# Nanobody recognition of the YobV WYL domain

The target is the WYL domain of YobV, an uncharacterized HTH-type transcriptional regulator from Bacillus subtilis.

Target sequence: HTEDQKTLREKISAAIDRLLTISFTYTSASGETLLRETEPYTLVCKAGHWYLYAYCLVRNDFRFFKLNRMKDLAILHQTF

Starting nanobody, numbered sequentially along the chain: EVQLLESGGGLVQPGGSLRLSCAASGFIIIRYFTSWVRQAPGKGPEWVSGISMGSGRTYYADSVKGRFTISRDNSKNTLYLQMNSLRAEDTAVYYCARLVVDSDLNISEYRGQGTLVTVSS

Structure prediction before any mutation:
């Protein structure tokens, strides 16, 4: 669980550093699961939980995404 | 040390144009969401425009859409605001700002000193 999130953080950090768009399947608090394409901005740890602050291209706004709700992360070869 | 220095303000007639500049130092502008915020005398601050890191997707308040254009020059580490068709209600101190996200998930901004834009006959 922690090791899975470490790998996820490393991939996201690389995308942030390289200014690359990422996609992932995200399950919201309501249980709805949707594919998200985002422009990742920064990772933040609060109370032992990791969050991504990113611009969501589906919603056209910035959002926090909790890392433990992400699946199937892909780094897209689109710079933002 | 993070610094933002606005310039280019002045007195201009209604319908006129003005270009504001913001020289950034202490950080690389392309890696941050940056924006323009203005504050008219006696009023609270108003977000005007923003530009995303990387490819530079742009955002505008409804009050300025079609009249203002945000841009940046990455080689000069500088943010710009082109203001056309200026109106009296655009009179304000204009600040450039850098988005900040803290460990409590609070969103705030670093701001410069501002540059005064006065639109009057």
């Amino acid at each position: 669980h922690t090791e899975d999130q470490k790998t996820l953080r490393e991939k996201i950090s690389a995308a942030i550093d390289r200014l690359l768009t990422i996609s992932f399947t995200y399950t919201s608090a309501s249980g709805e699961t949707l594919l998200r394409e985002t422009e990742p901005y920064t990772l933040v740890c609060k109370a032992g939980h990791w969050y991504l602050y990113a611009y969501c291209l589906v919603r056209n706004d910035f959002r926090f995404f909790k890392l433990n709700r992400m699946k199937d992360l892909a780094i897209l070869h689109q710079t933002f | 040390e993070v610094q933002l220095l606005e310039s280019g303000g002045g007195l201009v007639q209604p319908g006129g144009s003005l270009r504001l500049s913001c020289a950034a130092s202490g950080f690389i502008i392309i890696r941050y969401f940056t924006s323009w915020v203005r504050q008219a005398p006696g009023k609270g601050p108003e977000w005007v425009s923003g530009i995303s890191m990387g490819s530079g997707r742009t955002y505008y308040a409804d009050s300025v859409k079609g009249r203002f254009t945000i841009s940046r020059d990455n080689s000069k580490n500088t943010l710009y605001l082109q203001m056309n068709s200026l109106r009296a209600e655009d009179t304000a101190v204009y600040y450039c700002a850098r988005l900040v996200v803290d460990s409590d998930l609070n969103i705030s901004e670093y701001r410069g000193q501002g540059t005064l834009v006065t639109v009057s006959s």

Nothing here is measured in a laboratory: the structures are computed, and each effect is judged from the predicted interface.

## The CDR3 and CDR2 loops

The first variant changes D to Y at position 104, in the binder's CDR3, and in the predictions it appears neutral. Neither the starting design nor the variant is placed reliably on the target, so contacts cannot explain the result. The starting design remains the parent, the best design so far and the basis of the next variant.

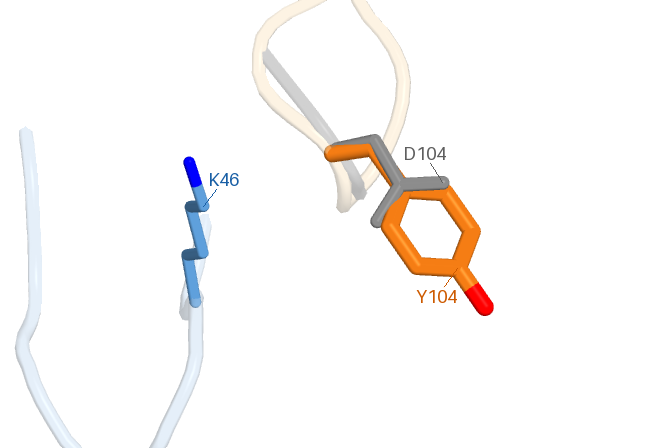
D to Y at position 104 near target K46, with the old side chain gray, the new one orange and target residues blue. The close-ups each come from a single predicted structure, whose polar contacts are dashed; some don't hold up in repeat predictions, and the text doesn't count them.

I would call S to Y at position 52, in CDR2, a slight loss for predicted binding. A small hydroxyl side chain gives way to a bulky ring, but the binding mode remains too uncertain to identify a clash.

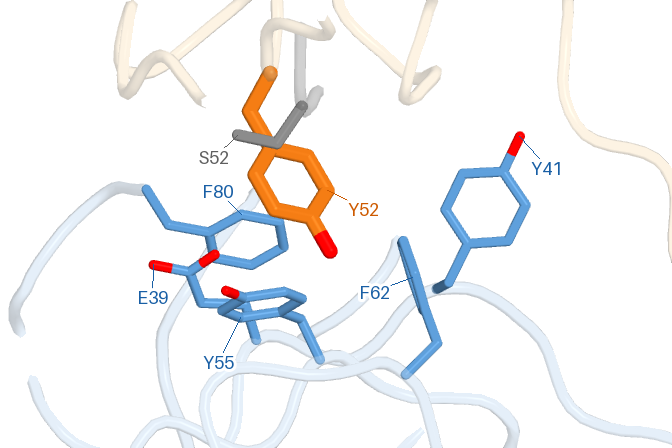
S to Y at position 52, with target E39, Y41, Y55, F62 and F80.

With S to N at position 55, also in CDR2, modelled recognition is about equal to the parent's. One polar residue replaces another without settling the nanobody's orientation, and serine stays.

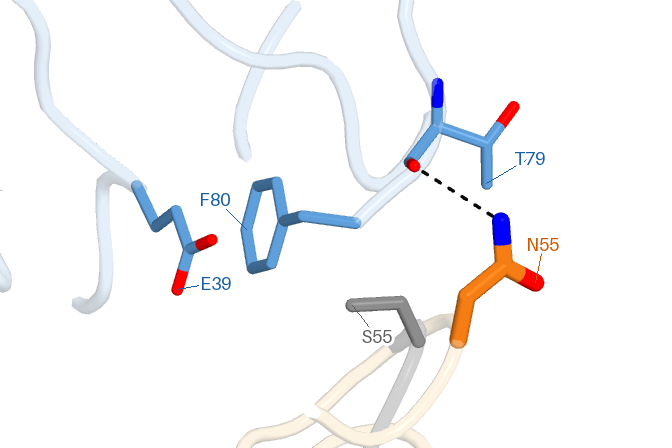
S to N at position 55, with target E39, T79 and F80.

The variant with G to Y at position 56 probably binds worse, by prediction. Losing glycine may restrict the CDR2 backbone, although no dependable complex is available to check this. The edit is dropped.

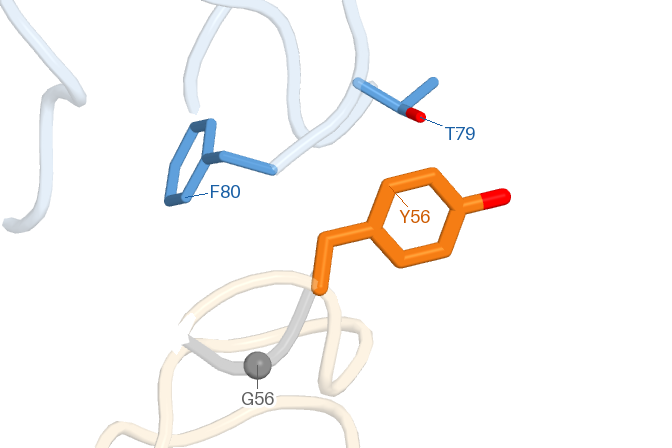
G to Y at position 56, with target T79 and F80.

Against the parent, M to R at position 53 is predicted to be weaker. It puts a charge in place of a hydrophobic CDR2 side chain, but the partners of both residues are uncertain. The starting design is still the parent.

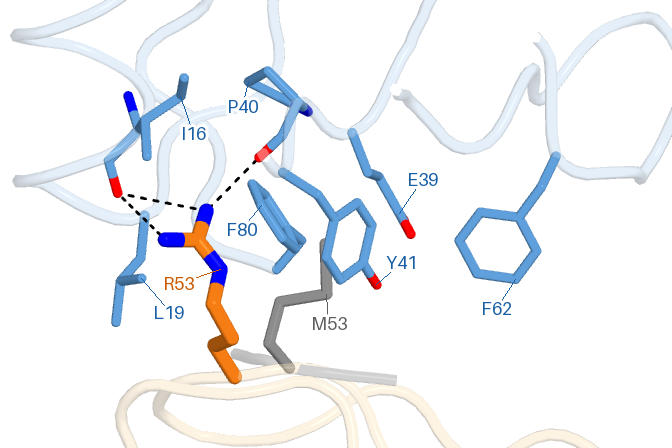
M to R at position 53, with target I16, L19, E39, P40, Y41, F62 and F80.

In the predictions, S to G at position 55 appears to boost binding slightly, and this variant becomes the parent. The nanobody now takes up an interpretable position, with its G55 just grazing target F80. So little contact suggests that the benefit comes from glycine's small size or backbone freedom, which may let CDR2 settle against the target.

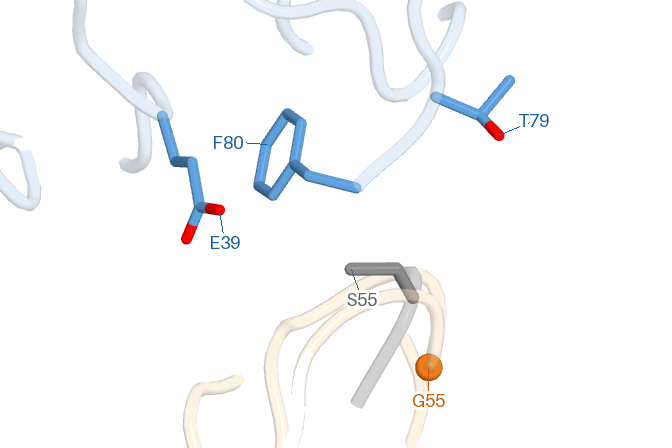
S to G at position 55, with target E39, T79 and F80.

## Contacts with the target's strands

I would count L to V at position 105, in CDR3, as a loss for predicted binding. In the parent, L105 lies against target V44, K46, Y51 and F64, a largely hydrophobic patch on the strands. With valine, the complex is no longer well defined. The shorter, β-branched side chain plausibly cannot reach across this patch, and leucine is retained.

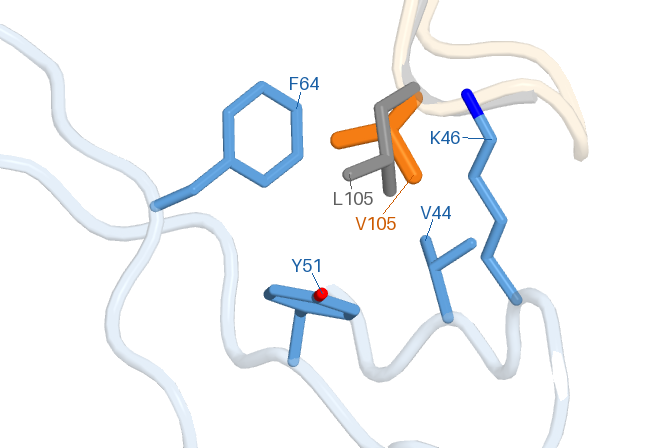
L to V at position 105, with target V44, K46, Y51 and F64.

With Y to L at position 59, in CDR2, modelled recognition improves over the parent, and the edit is carried forward. Binder Y59 hydrogen-bonds to target E39 and rests on target Y55. Leucine gives up the hydrogen bond but keeps the packing, and binder R57 now meets target Y55 as well. The smaller residue may make room for that arginine, while an exposed hydrogen bond, which competes with water, may be cheap to lose.

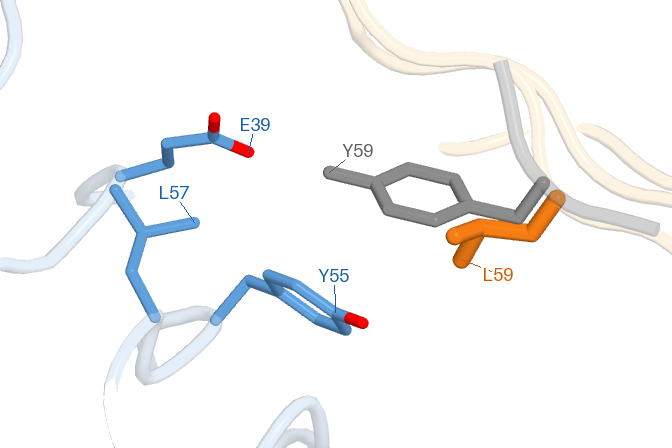
Y to L at position 59, with target E39, Y55 and L57.

## The surface around target F80

The variant with G to W at position 55 is expected to bind far worse and is discarded. The parent's light contact with target F80 gives way to an uncertain placement of the whole nanobody. Together with the serine and asparagine results, this suggests a tight turn that favors glycine, tolerates small side chains and cannot house an indole ring.

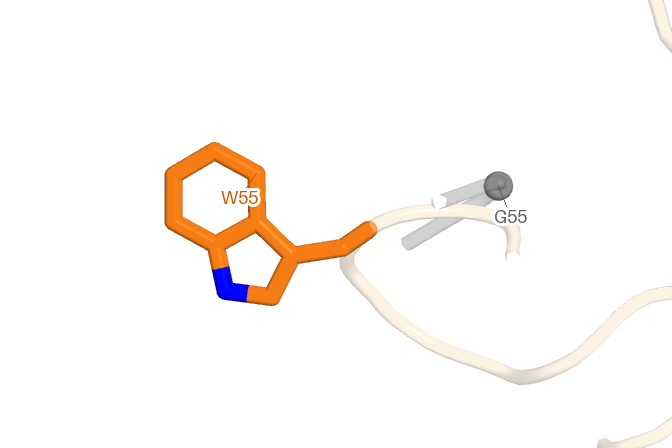
G to W at position 55, with the old binder laid onto the new pose and no target residue close enough to draw.

Against the parent, T to M at position 34 combined with M to R at position 53 is predicted to be stronger, and both edits are kept. Binder position 34, in CDR1, has no persistent target contact before or after. Binder M53 lies against target L19, Y41 and F80, with a backbone hydrogen bond to Y41. R53 loses that bond but keeps the packing, extends it to target I16, and hydrogen-bonds to the backbone of target I16 and P40. Elsewhere, binder I30 gains contact with target L19 and binder S52 bonds to the backbone of target F80, while binder L59 leaves target Y55.

Arginine suits such a site because its aliphatic stem can pack while its guanidinium group donates hydrogen bonds to carbonyls. Yet the same edit alone is unfavorable in the starting design. Its value therefore seems to depend on context, perhaps on binder G55, L59 or M34, and neither edit of the pair can take sole credit.

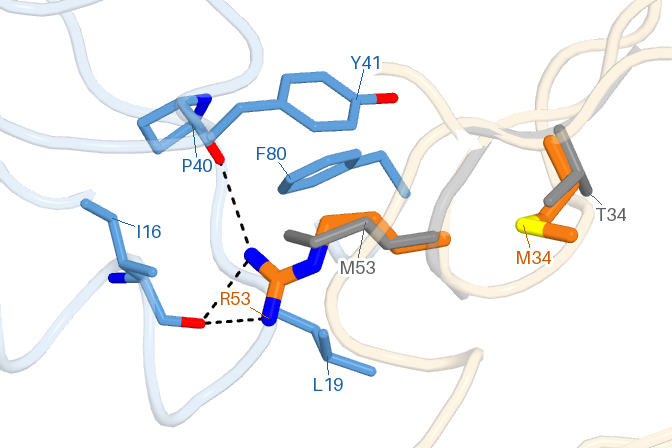
T to M at position 34 and M to R at position 53, with target I16, L19, P40, Y41 and F80.

In the predictions, S to I at position 52 with I to F at position 107 appears to compromise binding severely. In the parent, S52 sits against target F80 and hydrogen-bonds to its backbone, while binder I107 meets target Y53 and F64. The variant has no reliable binding mode and is rejected. Isoleucine removes a hydroxyl and phenylalanine may crowd the target's rings, so either edit, or both, could be responsible.

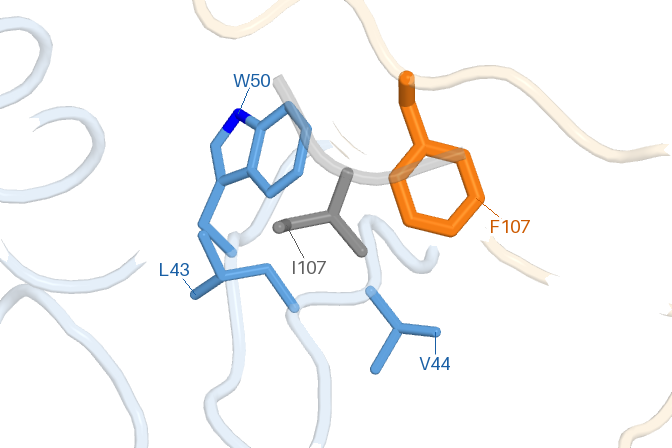
I to F at position 107, with the old binder laid onto the new pose and target L43, V44 and W50 drawn.

## CDR3 beside target V44 to K46

I would call S to A at position 103 neutral for predicted binding. Both residues only skim target V44, C45 and K46, so the hydroxyl seems dispensable. A new main-chain hydrogen bond between binder R53 and target F80 brings no evident advantage, and the parent stands.

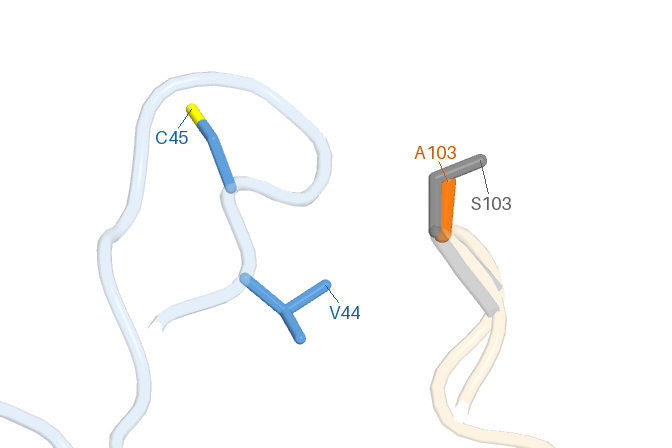
S to A at position 103, with target V44 and C45.

With D to Y at position 104, now made in the current parent, modelled recognition is about unchanged. Aspartate and tyrosine each brush target K46, and binder L99 loses contact with target F62. Although an acid near a lysine might suggest a salt bridge, the charge seems to contribute little. The edit is not kept.

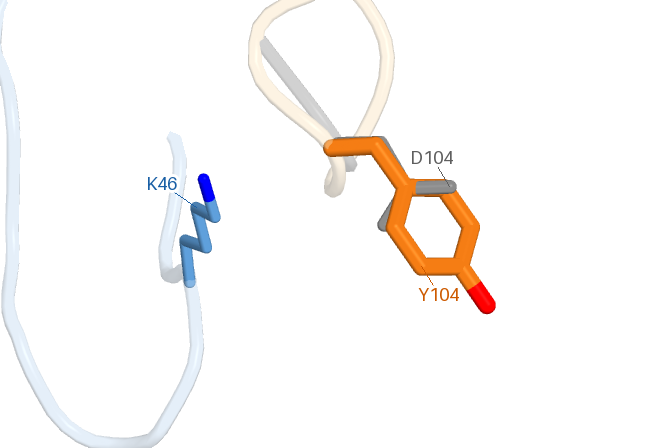
D to Y at position 104, with target K46.

The variant with I to L at position 29 and S to A at position 103 is expected to bind about as well as the parent, which it does not replace. Neither residue at binder position 29 engages the target steadily, and A103 remains peripheral. Binder D104 gains a backbone hydrogen bond to target K46, while binder R31 loses its salt bridge to target D17. These shifts may offset each other.

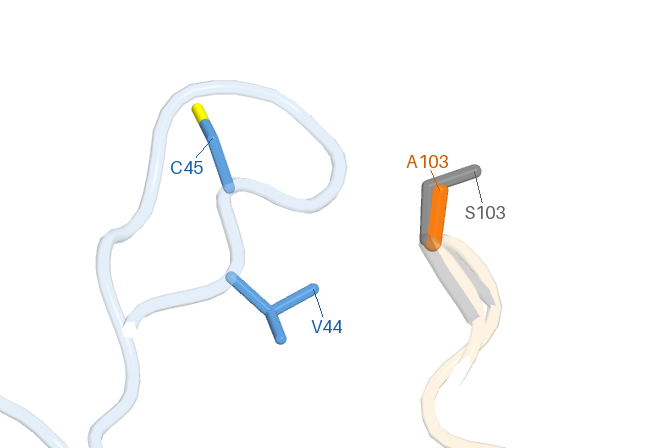
S to A at position 103, with target V44 and C45.

Against the parent, S to P at position 103 with E to H at position 109 is predicted to be equivalent. Proline keeps the faint contact with target V44, C45 and K46, and binder position 109 has no lasting partner in either form. Binder V101 slips away from target T42 at no apparent net cost. CDR3 seems to tolerate a stiffer backbone here, but neither edit is adopted.

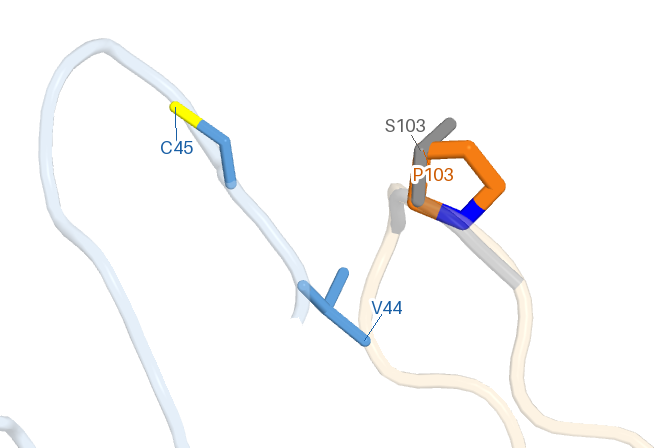
S to P at position 103, with target V44 and C45.

## CDR1 beside target D17 and L19

In the predictions, I to S at position 30 appears to compromise binding. Isoleucine presses against target L19, which the small, polar serine hardly reaches. Binder R53 also loses its bond to the backbone of target P40, and binder L99 leaves target F62, although binder L59 regains target Y55. Since I30 and R53 both contact target L19, the isoleucine may help hold its neighbor in place. It is retained.

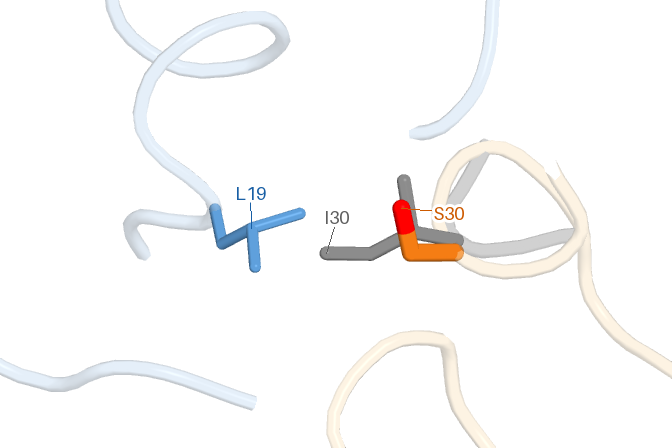
I to S at position 30, with target L19.

I would count R to K at position 31 with S to Y at position 103 as a loss for predicted binding, so the parent stands. Binder R31 forms a salt bridge with target D17, whereas K31 finds no steady partner. Y103, like serine, only grazes target V44, C45 and K46. Binder R53 trades its bond to target P40 for a main-chain bond with target F80, and binder V101 leaves target T42. Binder R57 and L59 gain contact with target L57 and Y55, respectively.

Lysine's shorter reach is a plausible cause, given the tolerance of position 103 for alanine and proline. However, tyrosine is not tested there alone, and the salt bridge also disappears in an earlier neutral variant, so the attribution is uncertain.

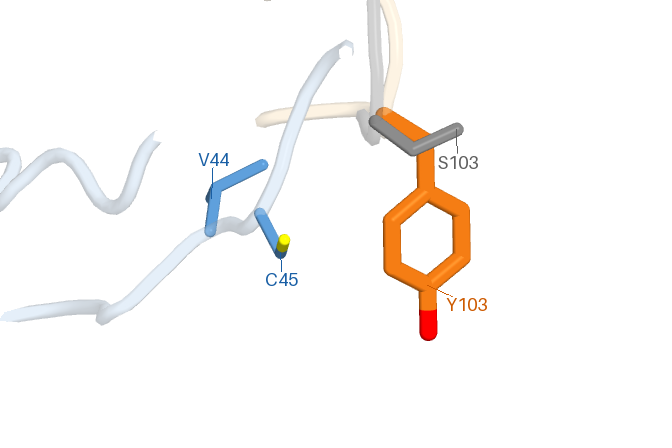
S to Y at position 103, with target V44 and C45.

## The interface as a whole

The best design carries T to M at position 34, M to R at position 53, S to G at position 55 and Y to L at position 59. It is predicted to bind far better than the starting design, with moderate confidence in the modelled interface.

Final sequence: EVQLLESGGGLVQPGGSLRLSCAASGFIIIRYFMSWVRQAPGKGPEWVSGISRGGGRTLYADSVKGRFTISRDNSKNTLYLQMNSLRAEDTAVYYCARLVVDSDLNISEYRGQGTLVTVSS

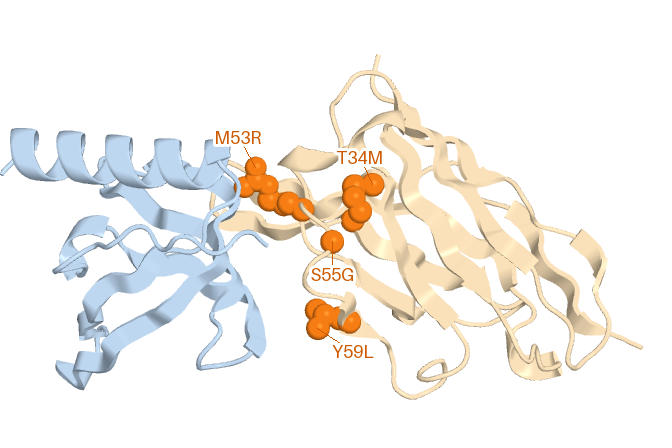
The final complex, with the target pale blue, the binder pale orange and the side chains that differ from the start as orange spheres.

The predictions favor a binder that covers the target's strands with hydrophobic side chains. Binder F33 meets target Y41 and F62, while binder L99, V101, L105 and I107 spread over a surface including target V44, Y51, Y53, F62 and F64. Of these binder positions, only 105 is tested alone, and it prefers leucine to valine.

In CDR2, the favored arrangement has a small S52 and the main chain of G54 hydrogen-bonded to the backbone of target F80, with glycine at position 55. In this setting, and alongside binder M34, R53 reaches the backbone of target I16 and P40. Binder R57 pairs with target E39, and leucine is preferred to tyrosine at position 59. In CDR1, the predictions favor a hydrophobic I30 against target L19 and, more tentatively, R31 opposite target D17.

The edits tried at binder positions 29, 103, 104 and 109 offer no predicted gain. The predictions argue against bulky residues at position 55, and probably at 52 and 56, against combining I52 with F107, and against shortening the hydrophobic side chains at positions 30 and 105.